The target is a bacterial ABM domain-containing protein. The site on it spans two helical stretches and the neighboring strands and loops, mixing hydrophobic side chains with charged ones.

Target sequence: MFNNVGWIIEGKIRKGHEAEFKAVVNEMVAATKKEGGTLNYQYYVTDDGNVLIYEHFKDSKSAHKHIDSWDNFADRWIAAAEPTRLVHLGDMPQDLRERHSGLQSTLYHPYAGFERSGGKAH

The starting design, a helical minibinder of 92 residues: GEELVRRLVEAGMRAFREVEKRRSSMTPDEFAHELRRRAKDEMFKVLEEYGLERFRTLIRFILALVSSAETLEEFARELERHLSILVDEFLN

The two are predicted to dock like this:
């Protein structure tokens, strides 16, 4: 069974904060791109400002490293966007759940699948 | 337990009362922003007292959900509800 963990965050860009959102997200993407254990970090938006974020990590250790980096951006992100839904993917140890789990989160356990490693992302 | 939830709710309520003093000079968005900022700072102090800094992200998410409350009573009730779930899940 695969050991990946990840989450989907849904939210809405706060009206009038679109430029702030773009700026902080660009900085977060650049910082996260340096994390070797972060396999996917993707922002999707609708025309009316709804956001879906897909974050996927090799393992729980990699997710912890990403959370450490998040503290540098958290205040700016929440000032620019409202999180509305949180979904967690994978068997998350308690220490990771305590740092990044949702009071409104749905937790999905591994069922079947694989991580494609053919890209040699190194 | 119940004491931690009480302390955290009280911290949030202190922040609400302080920001509310300036409510007439703020838009609703400015009020919610300042409320989140002030409440976060006060609640983080309580987390530090209990050695629970690992819950900072969850506190930020809770505040993002409840900072649109219009009254202190609504804010306190919603804050308590979310914090009780957190304590029950991770600390009991």
């Amino acid at each position: 069974m695969f050991n990946n963990v990840g989450w989907i965050i849904e939210g809405k860009i706060r009206k009038g904060h679109e430029a702030e959102f773009k700026a902080v997200v660009n900085e977060m993407v650049a910082a996260t791109k340096k994390e070797g254990g972060t396999l996917n970090y993707q922002y999707y938006v609708t025309d009316d400002g709804n956001v879906l974020i897909y974050e996927h990590f090799k393992d729980s250790k990699s997710a912890h490293k990403h959370i450490d980096s998040w503290d540098n951006f958290a205040d700016r992100w929440i000032a620019a966007a409202e999180p509305t839904r949180l979904v967690h993917l994978g068997d998350m140890p308690q220490d990771l759940r305590e740092r990044h789990s949702g009071l409104q989160s749905t937790l999905y356990h591994p069922y079947a699948g694989f991580e494609r490693s053919g890209g040699k992302a190194h | 337990g119940e004491e931690l939830v009480r302390r955290l709710v009280e911290a949030g309520m202190r922040a609400f009362r302080e920001v509310e003093k300036r409510r007439s000079s703020m838009t609703p968005d400015e009020f919610a922003h300042e409320l989140r900022r002030r409440a976060k700072d006060e609640m983080f102090k309580v987390l530090e007292e209990y050695g629970l800094e690992r819950f900072r992200t969850l506190i930020r998410f809770i505040l993002a959900l409840v900072s649109s409350a219009e009254t202190l009573e609504e804010f306190a009730r919603e804050l308590e509800r979310h914090l009780s779930i957190l304590v029950d899940e991770f600390l009991n």

Every structure and binding effect described here is a computational prediction, not a measurement. Each step makes one swap in the running best and is judged against it, and only improvements are carried forward.

The first step, Leu65Gln in the binder's third helix, is predicted to improve binding and becomes the running best. Leucine only grazes the target's Pro83, and glutamine makes equally light contact with the target's Gln104. A polar side chain may suit this loosely packed spot, though such faint contacts explain little.

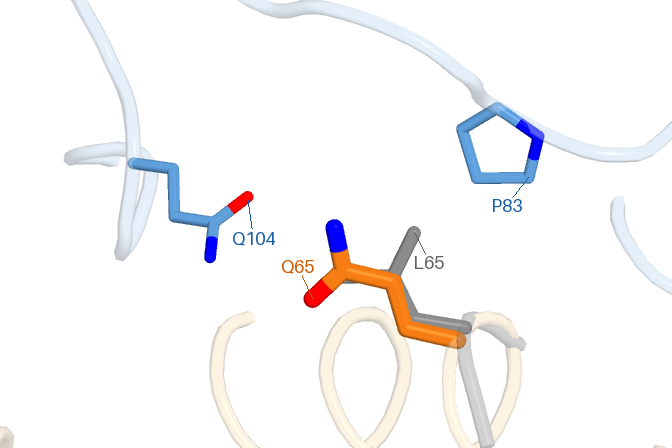
Leu65Gln, with the old side chain in gray, the new one in orange, and target residues Pro83 and Gln104 in blue. Here and below, any dashes link polar atoms that lie close in one sampled model; the description keeps to bonds found in a majority of the models.

Arg37Met, in the second helix, is predicted to stabilize the complex and is carried forward. Arginine has no lasting partner on the target, whereas methionine lies against the target's Asp75. That added packing plausibly accounts for the gain, even though the binder's Asp29 loses a hydrogen bond to the target's His17.

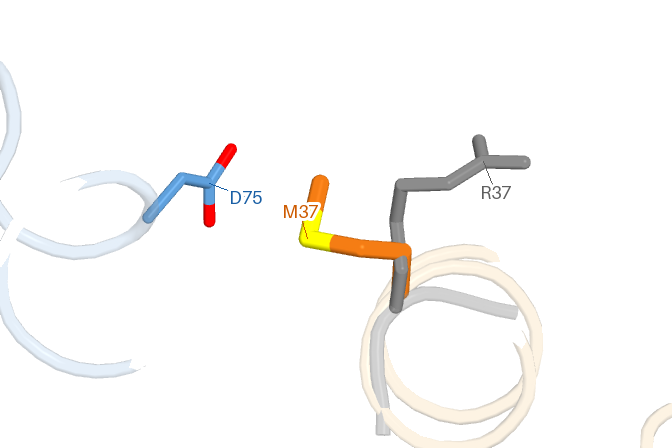
Arg37Met beside the target's Asp75.

One turn along that helix, Lys40Arg is predicted to impair binding, so lysine stays. Both side chains form a salt bridge with the target's Asp75, and arginine also presses against it. Elsewhere, the binder's Arg60 gains contact with target Ile78, while binder Thr57 loses its hydrogen bond to target Trp70. The charge is unchanged, so the bulkier guanidinium group may be unsettling its neighbors.

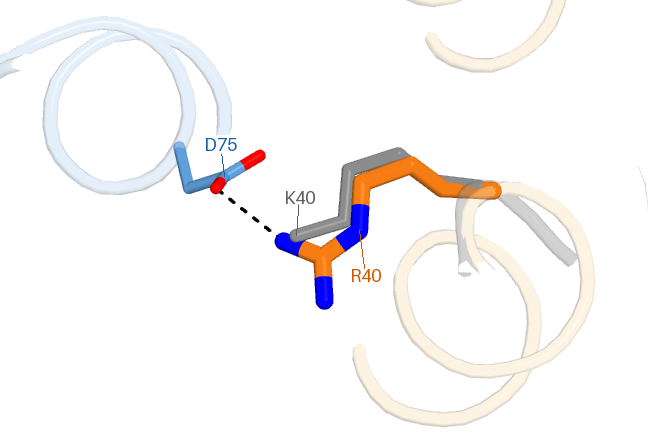
Lys40Arg and the target's Asp75.

Thr57Tyr, in the third helix, is expected to hurt and is dropped. Threonine's small hydroxyl group forms a hydrogen bond with the target's Trp70. Tyrosine gives that up to rest against Trp70 and target His100, hydrogen bonding to the latter. Extra contact does not pay here, perhaps because a large ring fits the space less comfortably than a short polar side chain.

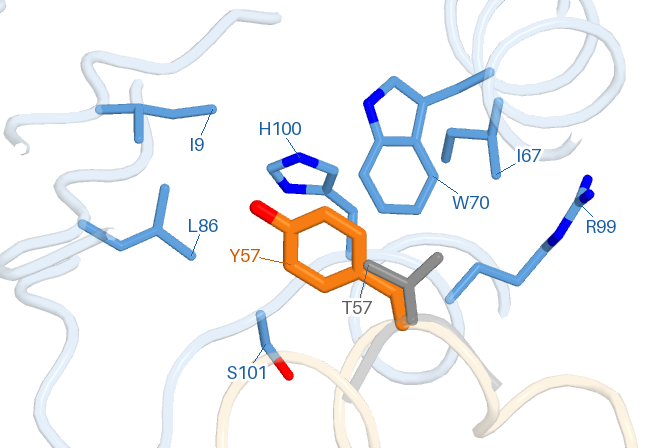
Thr57Tyr among target residues including Trp70 and His100.

In the fourth helix, Leu86Ile is predicted to leave binding about the same, and the running best stands. Leucine makes no consistent contact with the target, while isoleucine reaches the target's Leu103. The two hydrophobic side chains are chemically compatible, but their meeting brings no evident advantage.

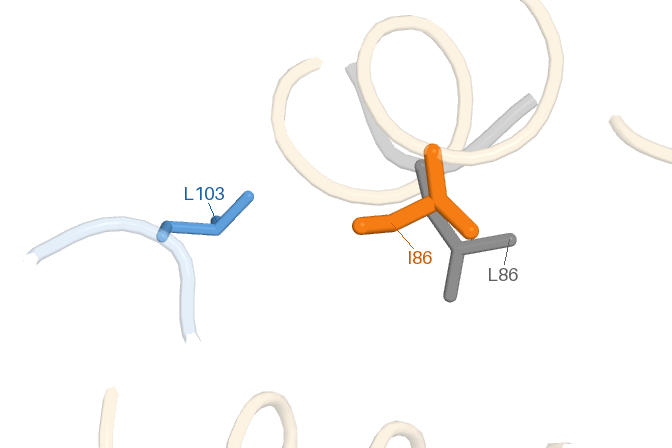
The binder's Leu86Ile swap next to the target's Leu103.

Met37Lys is predicted to diminish binding, so methionine is retained. The contact with the target's Asp75 disappears, and lysine finds no stable replacement despite its complementary charge. Arginine also fails to engage from here, which suggests that this position is better served by uncharged packing than by another positive charge.

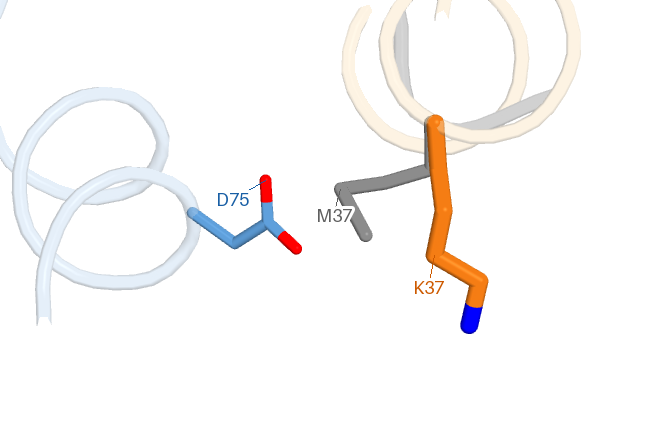
Met37Lys near the target's Asp75.

With Arg60His, in the third helix, predicted binding is essentially unchanged, and arginine stays. Arginine leans on the target's Ala74 and forms a salt bridge with its Asp75. Histidine keeps the Ala74 contact and exchanges the bridge for contact with target Ile78, so the ring's packing may roughly compensate for the lost charge pair.

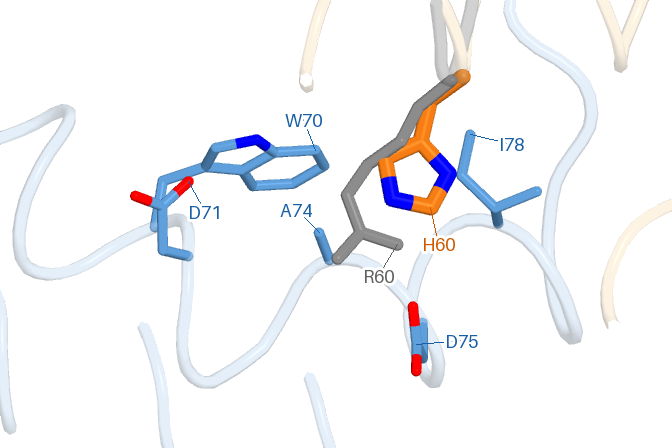
Arg60His with target residues including Ala74, Asp75 and Ile78.

Next door, Phe61Asn is predicted to destabilize the complex severely and is rejected. The phenyl ring sits against the target's Pro83 and Leu86, both nonpolar strand residues. Asparagine merely brushes the target's Pro83, Ser101 and Gly102, and the hydrogen bond from binder Thr57 to target Trp70 is lost. A small amide probably leaves this hydrophobic surface poorly covered.

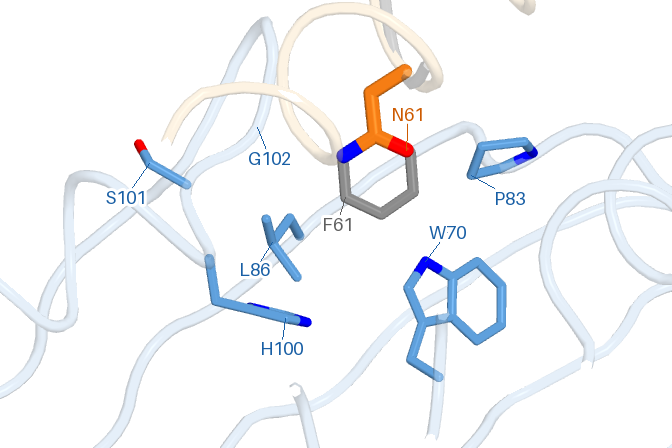
Phe61Asn amid target residues including Pro83, Leu86, Ser101 and Gly102.

Phe55Tyr, in the loop before the third helix, is expected neither to help nor to hurt, and is not kept. Either ring lies against the target's Glu98, and tyrosine adds a hydrogen bond to it. That bond may do little more than replace those both groups would otherwise make with water.

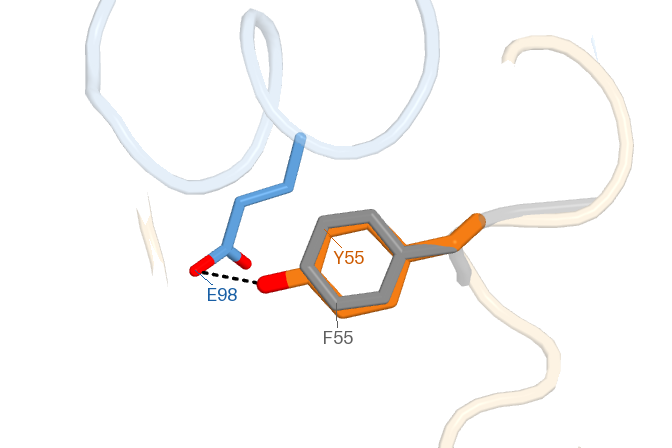
Phe55Tyr alongside the target's Glu98.

Back in the second helix, Arg36Glu is predicted to impair binding greatly, so arginine remains. Arginine sits near the target's like-charged Arg14, and glutamate turns that apparent repulsion into a salt bridge. Other contacts shift too: binder His33, Leu58 and Gln65 settle against target Ala79, Glu98 and Gln104, respectively, while binder Arg54 loses its packing with Glu98. These changes do not readily explain so large a penalty, a reminder that one attractive charge pair is a poor guide to a whole interface.

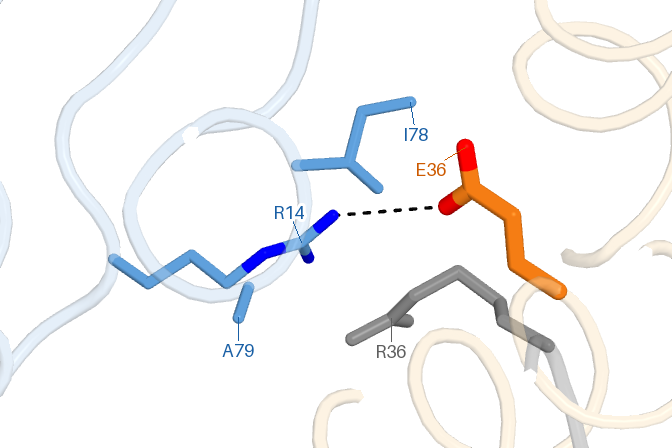
Arg36Glu with the target's Arg14, Ile78 and Ala79.

Arg60Lys is predicted to diminish binding sharply and is discarded. Lysine preserves the salt bridge to target Asp75 but loses the contact with Ala74. Binder Thr57 now touches target Trp70 without hydrogen bonding to it, and binder Arg36 and Leu58 pick up target Ile78 and Glu98. Since histidine is tolerated without the bridge, charge alone seems not to be what position 60 needs.

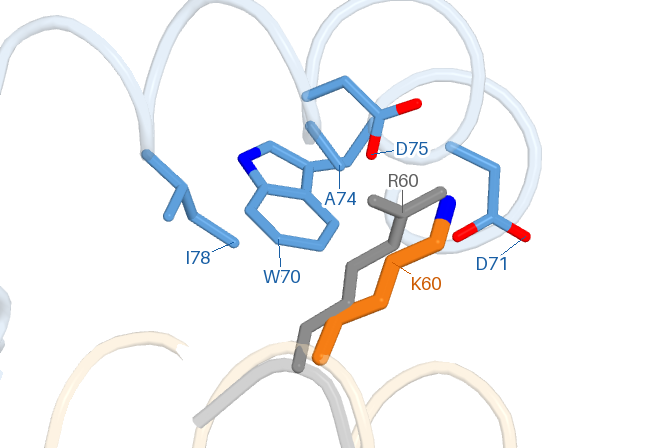
Arg60Lys facing target residues including Trp70, Ala74 and Asp75.

Phe61Arg is expected to hurt a great deal, and phenylalanine stays. Arginine still reaches the target's Leu86 and hydrogen bonds to the backbone of its His100, but lets go of Pro83. Binder Thr57 again loses its bond to target Trp70, while binder Arg36 gains contact with target Ile78. Together with the asparagine result, this suggests that a polar side chain, short or long, is a poor substitute for the hydrophobic ring.

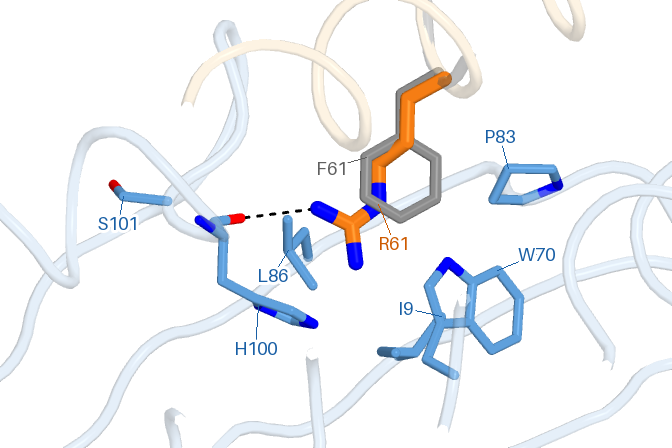
Phe61Arg among target residues including Pro83, Leu86 and His100.

Arg60Met is predicted to destabilize the complex strongly and is set aside. Like histidine, methionine contacts the target's Ala74 and Ile78 and lacks the Asp75 salt bridge, so those contacts cannot explain their different outcomes. As with lysine, however, binder Thr57 loses its bond to target Trp70 and binder Leu58 meets target Glu98. One reading is that the flat, nitrogen-bearing groups of arginine and histidine support a local arrangement that lysine and methionine do not.

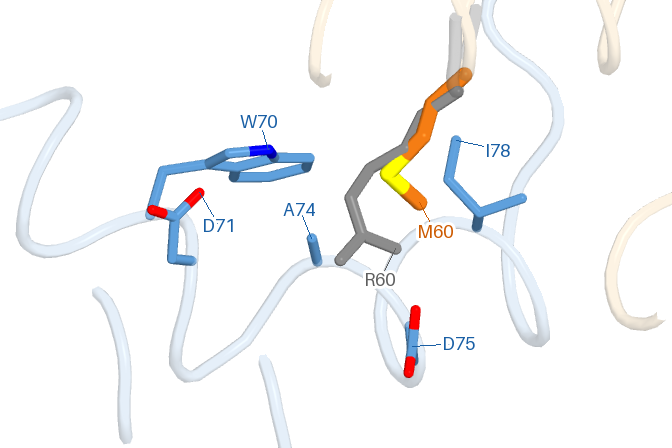
Arg60Met with target residues including Trp70, Ala74, Asp75 and Ile78.

His82Phe, in the fourth helix, has no appreciable predicted effect on binding and is not adopted. Histidine has no persistent target contact, whereas phenylalanine meets the target's Leu103. As at binder position 86, reaching this leucine from the fourth helix appears to add little.

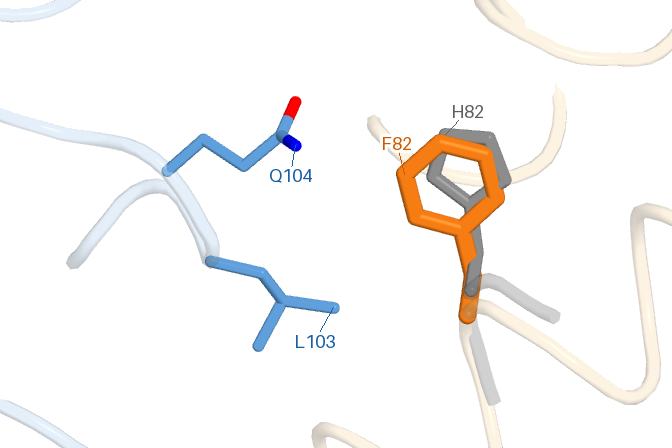
His82Phe near the target's Leu103 and Gln104.

Leu58Ala, early in the third helix, is predicted to boost binding and joins the running best. Alanine keeps leucine's contact with the target's Ser101, and the new interactions arise nearby. Binder Phe61 and Ile62 now both rest against target Gly102, and binder Gln65 hydrogen bonds to that glycine's backbone. Removing bulk probably lets the helix settle closer to this target loop.

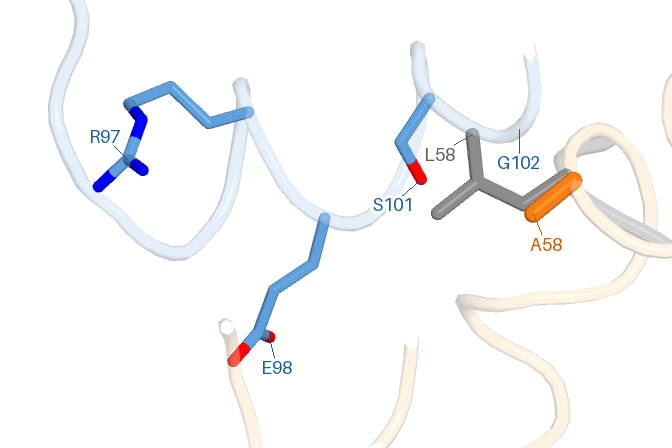
Leu58Ala with the target's Arg97, Glu98, Ser101 and Gly102.

Ala76Val, in the fourth helix, is expected to make no real difference, so alanine is kept. Neither residue engages the target in any sustained way, which fits the indifference to a slightly larger side chain.

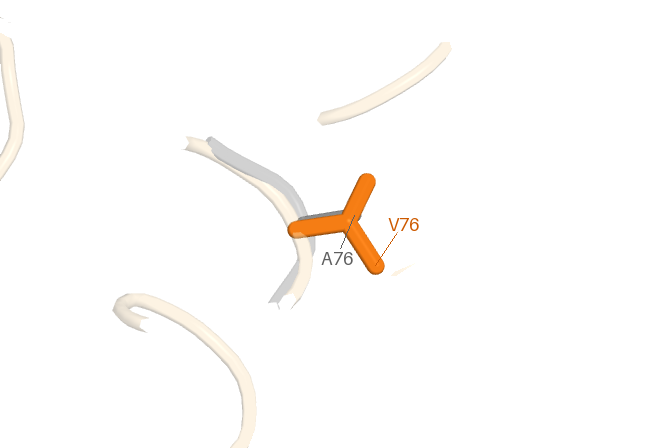
Ala76Val, with no target residue close enough to be drawn.

In the third helix, Ala64Gly leaves the predicted stability of the complex about where it is, and the running best holds. Alanine's methyl group touches target Pro83, while glycine instead makes a backbone hydrogen bond to target Arg14. Binder Asp29 gains contact with target His17, but binder Phe61 loses target Ile78 and Gly102, and binder Thr57 loses its bond to Trp70. The gains and losses may cancel, and losing the Thr57 bond evidently does not always bring a penalty.

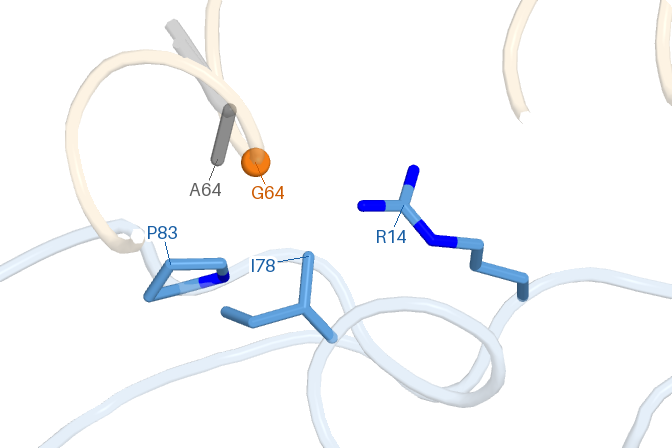
Ala64Gly beside the target's Arg14, Ile78 and Pro83.

The loop swap Arg54His is predicted to be roughly neutral for binding and is not carried forward. Arginine lies along the target's Glu98 and forms a salt bridge with it. Histidine offers a hydrogen bond instead and touches both Glu98 and the adjacent Arg99, apparently a fair exchange.

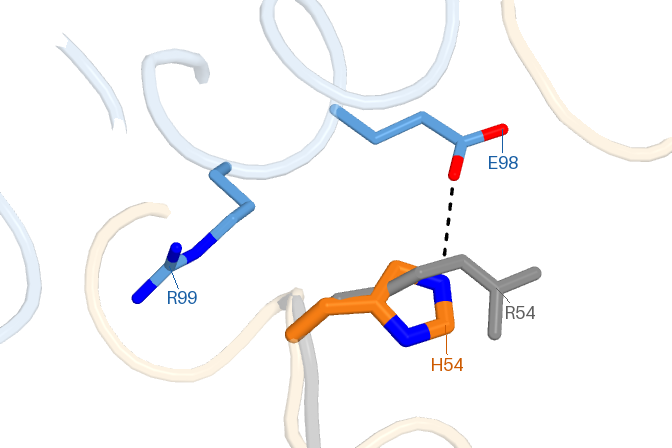
Arg54His with the target's Glu98 and Arg99.

Gln65Asn is predicted neither to improve nor to impair binding, so glutamine stays. Glutamine hydrogen bonds to the backbone of target Gly102 and contacts Leu103, while the shorter asparagine bonds to the backbone of target Pro83. Either amide finds a backbone partner, which may be why the two fare alike.

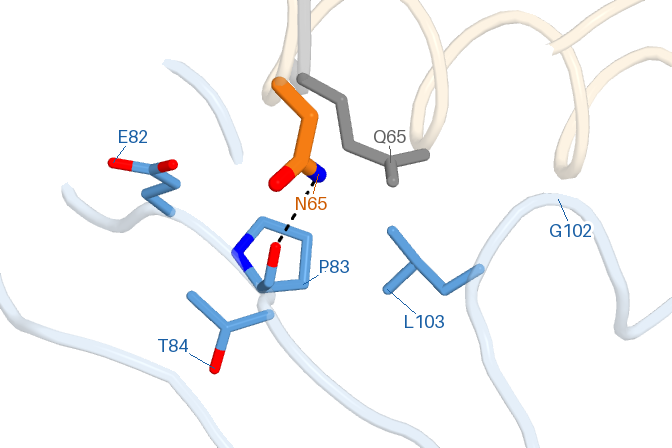
Gln65Asn among target residues including Pro83, Gly102 and Leu103.

The best design overall carries Arg37Met, Leu58Ala and Leu65Gln, which together are predicted to improve binding greatly over the start.

Its sequence: GEELVRRLVEAGMRAFREVEKRRSSMTPDEFAHELRMRAKDEMFKVLEEYGLERFRTAIRFILAQVSSAETLEEFARELERHLSILVDEFLN

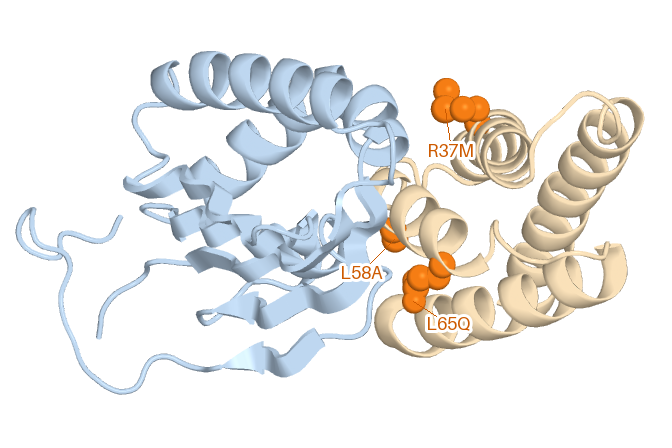
The whole final complex, with the target in pale blue, the binder in pale orange and the side chains that differ from the start as orange spheres.

Against this target, the predictions favor an interface centered on the binder's third helix. Position 61 wants a hydrophobic ring: in the final model, Phe61 touches the target's Trp70, Ile78, Pro83, Leu86, Gly102 and Leu103. Around it, they favor compact side chains, with threonine at 57 to hydrogen bond to Trp70 and alanine at 58 against the target's loop, plus an amide at 65 that can reach the target's backbone. Position 60 does best with arginine or histidine.

On the flanks, the predictions favor binder Met37 and Lys40 against the target's Asp75. Facing the target's Glu98, they accept arginine or histidine at 54 and phenylalanine or tyrosine at 55. Binder Glu89 and Phe90 also engage the target around Arg97, though no swap tests their importance.

The largest predicted penalties come from polar replacements at 61, lysine or methionine at 60, and glutamate at 36. Tyrosine at 57, arginine at 40 and a positive charge at 37 are also best avoided, while extra hydrophobic contact with the target's Leu103 from binder positions 82 or 86 offers no predicted gain.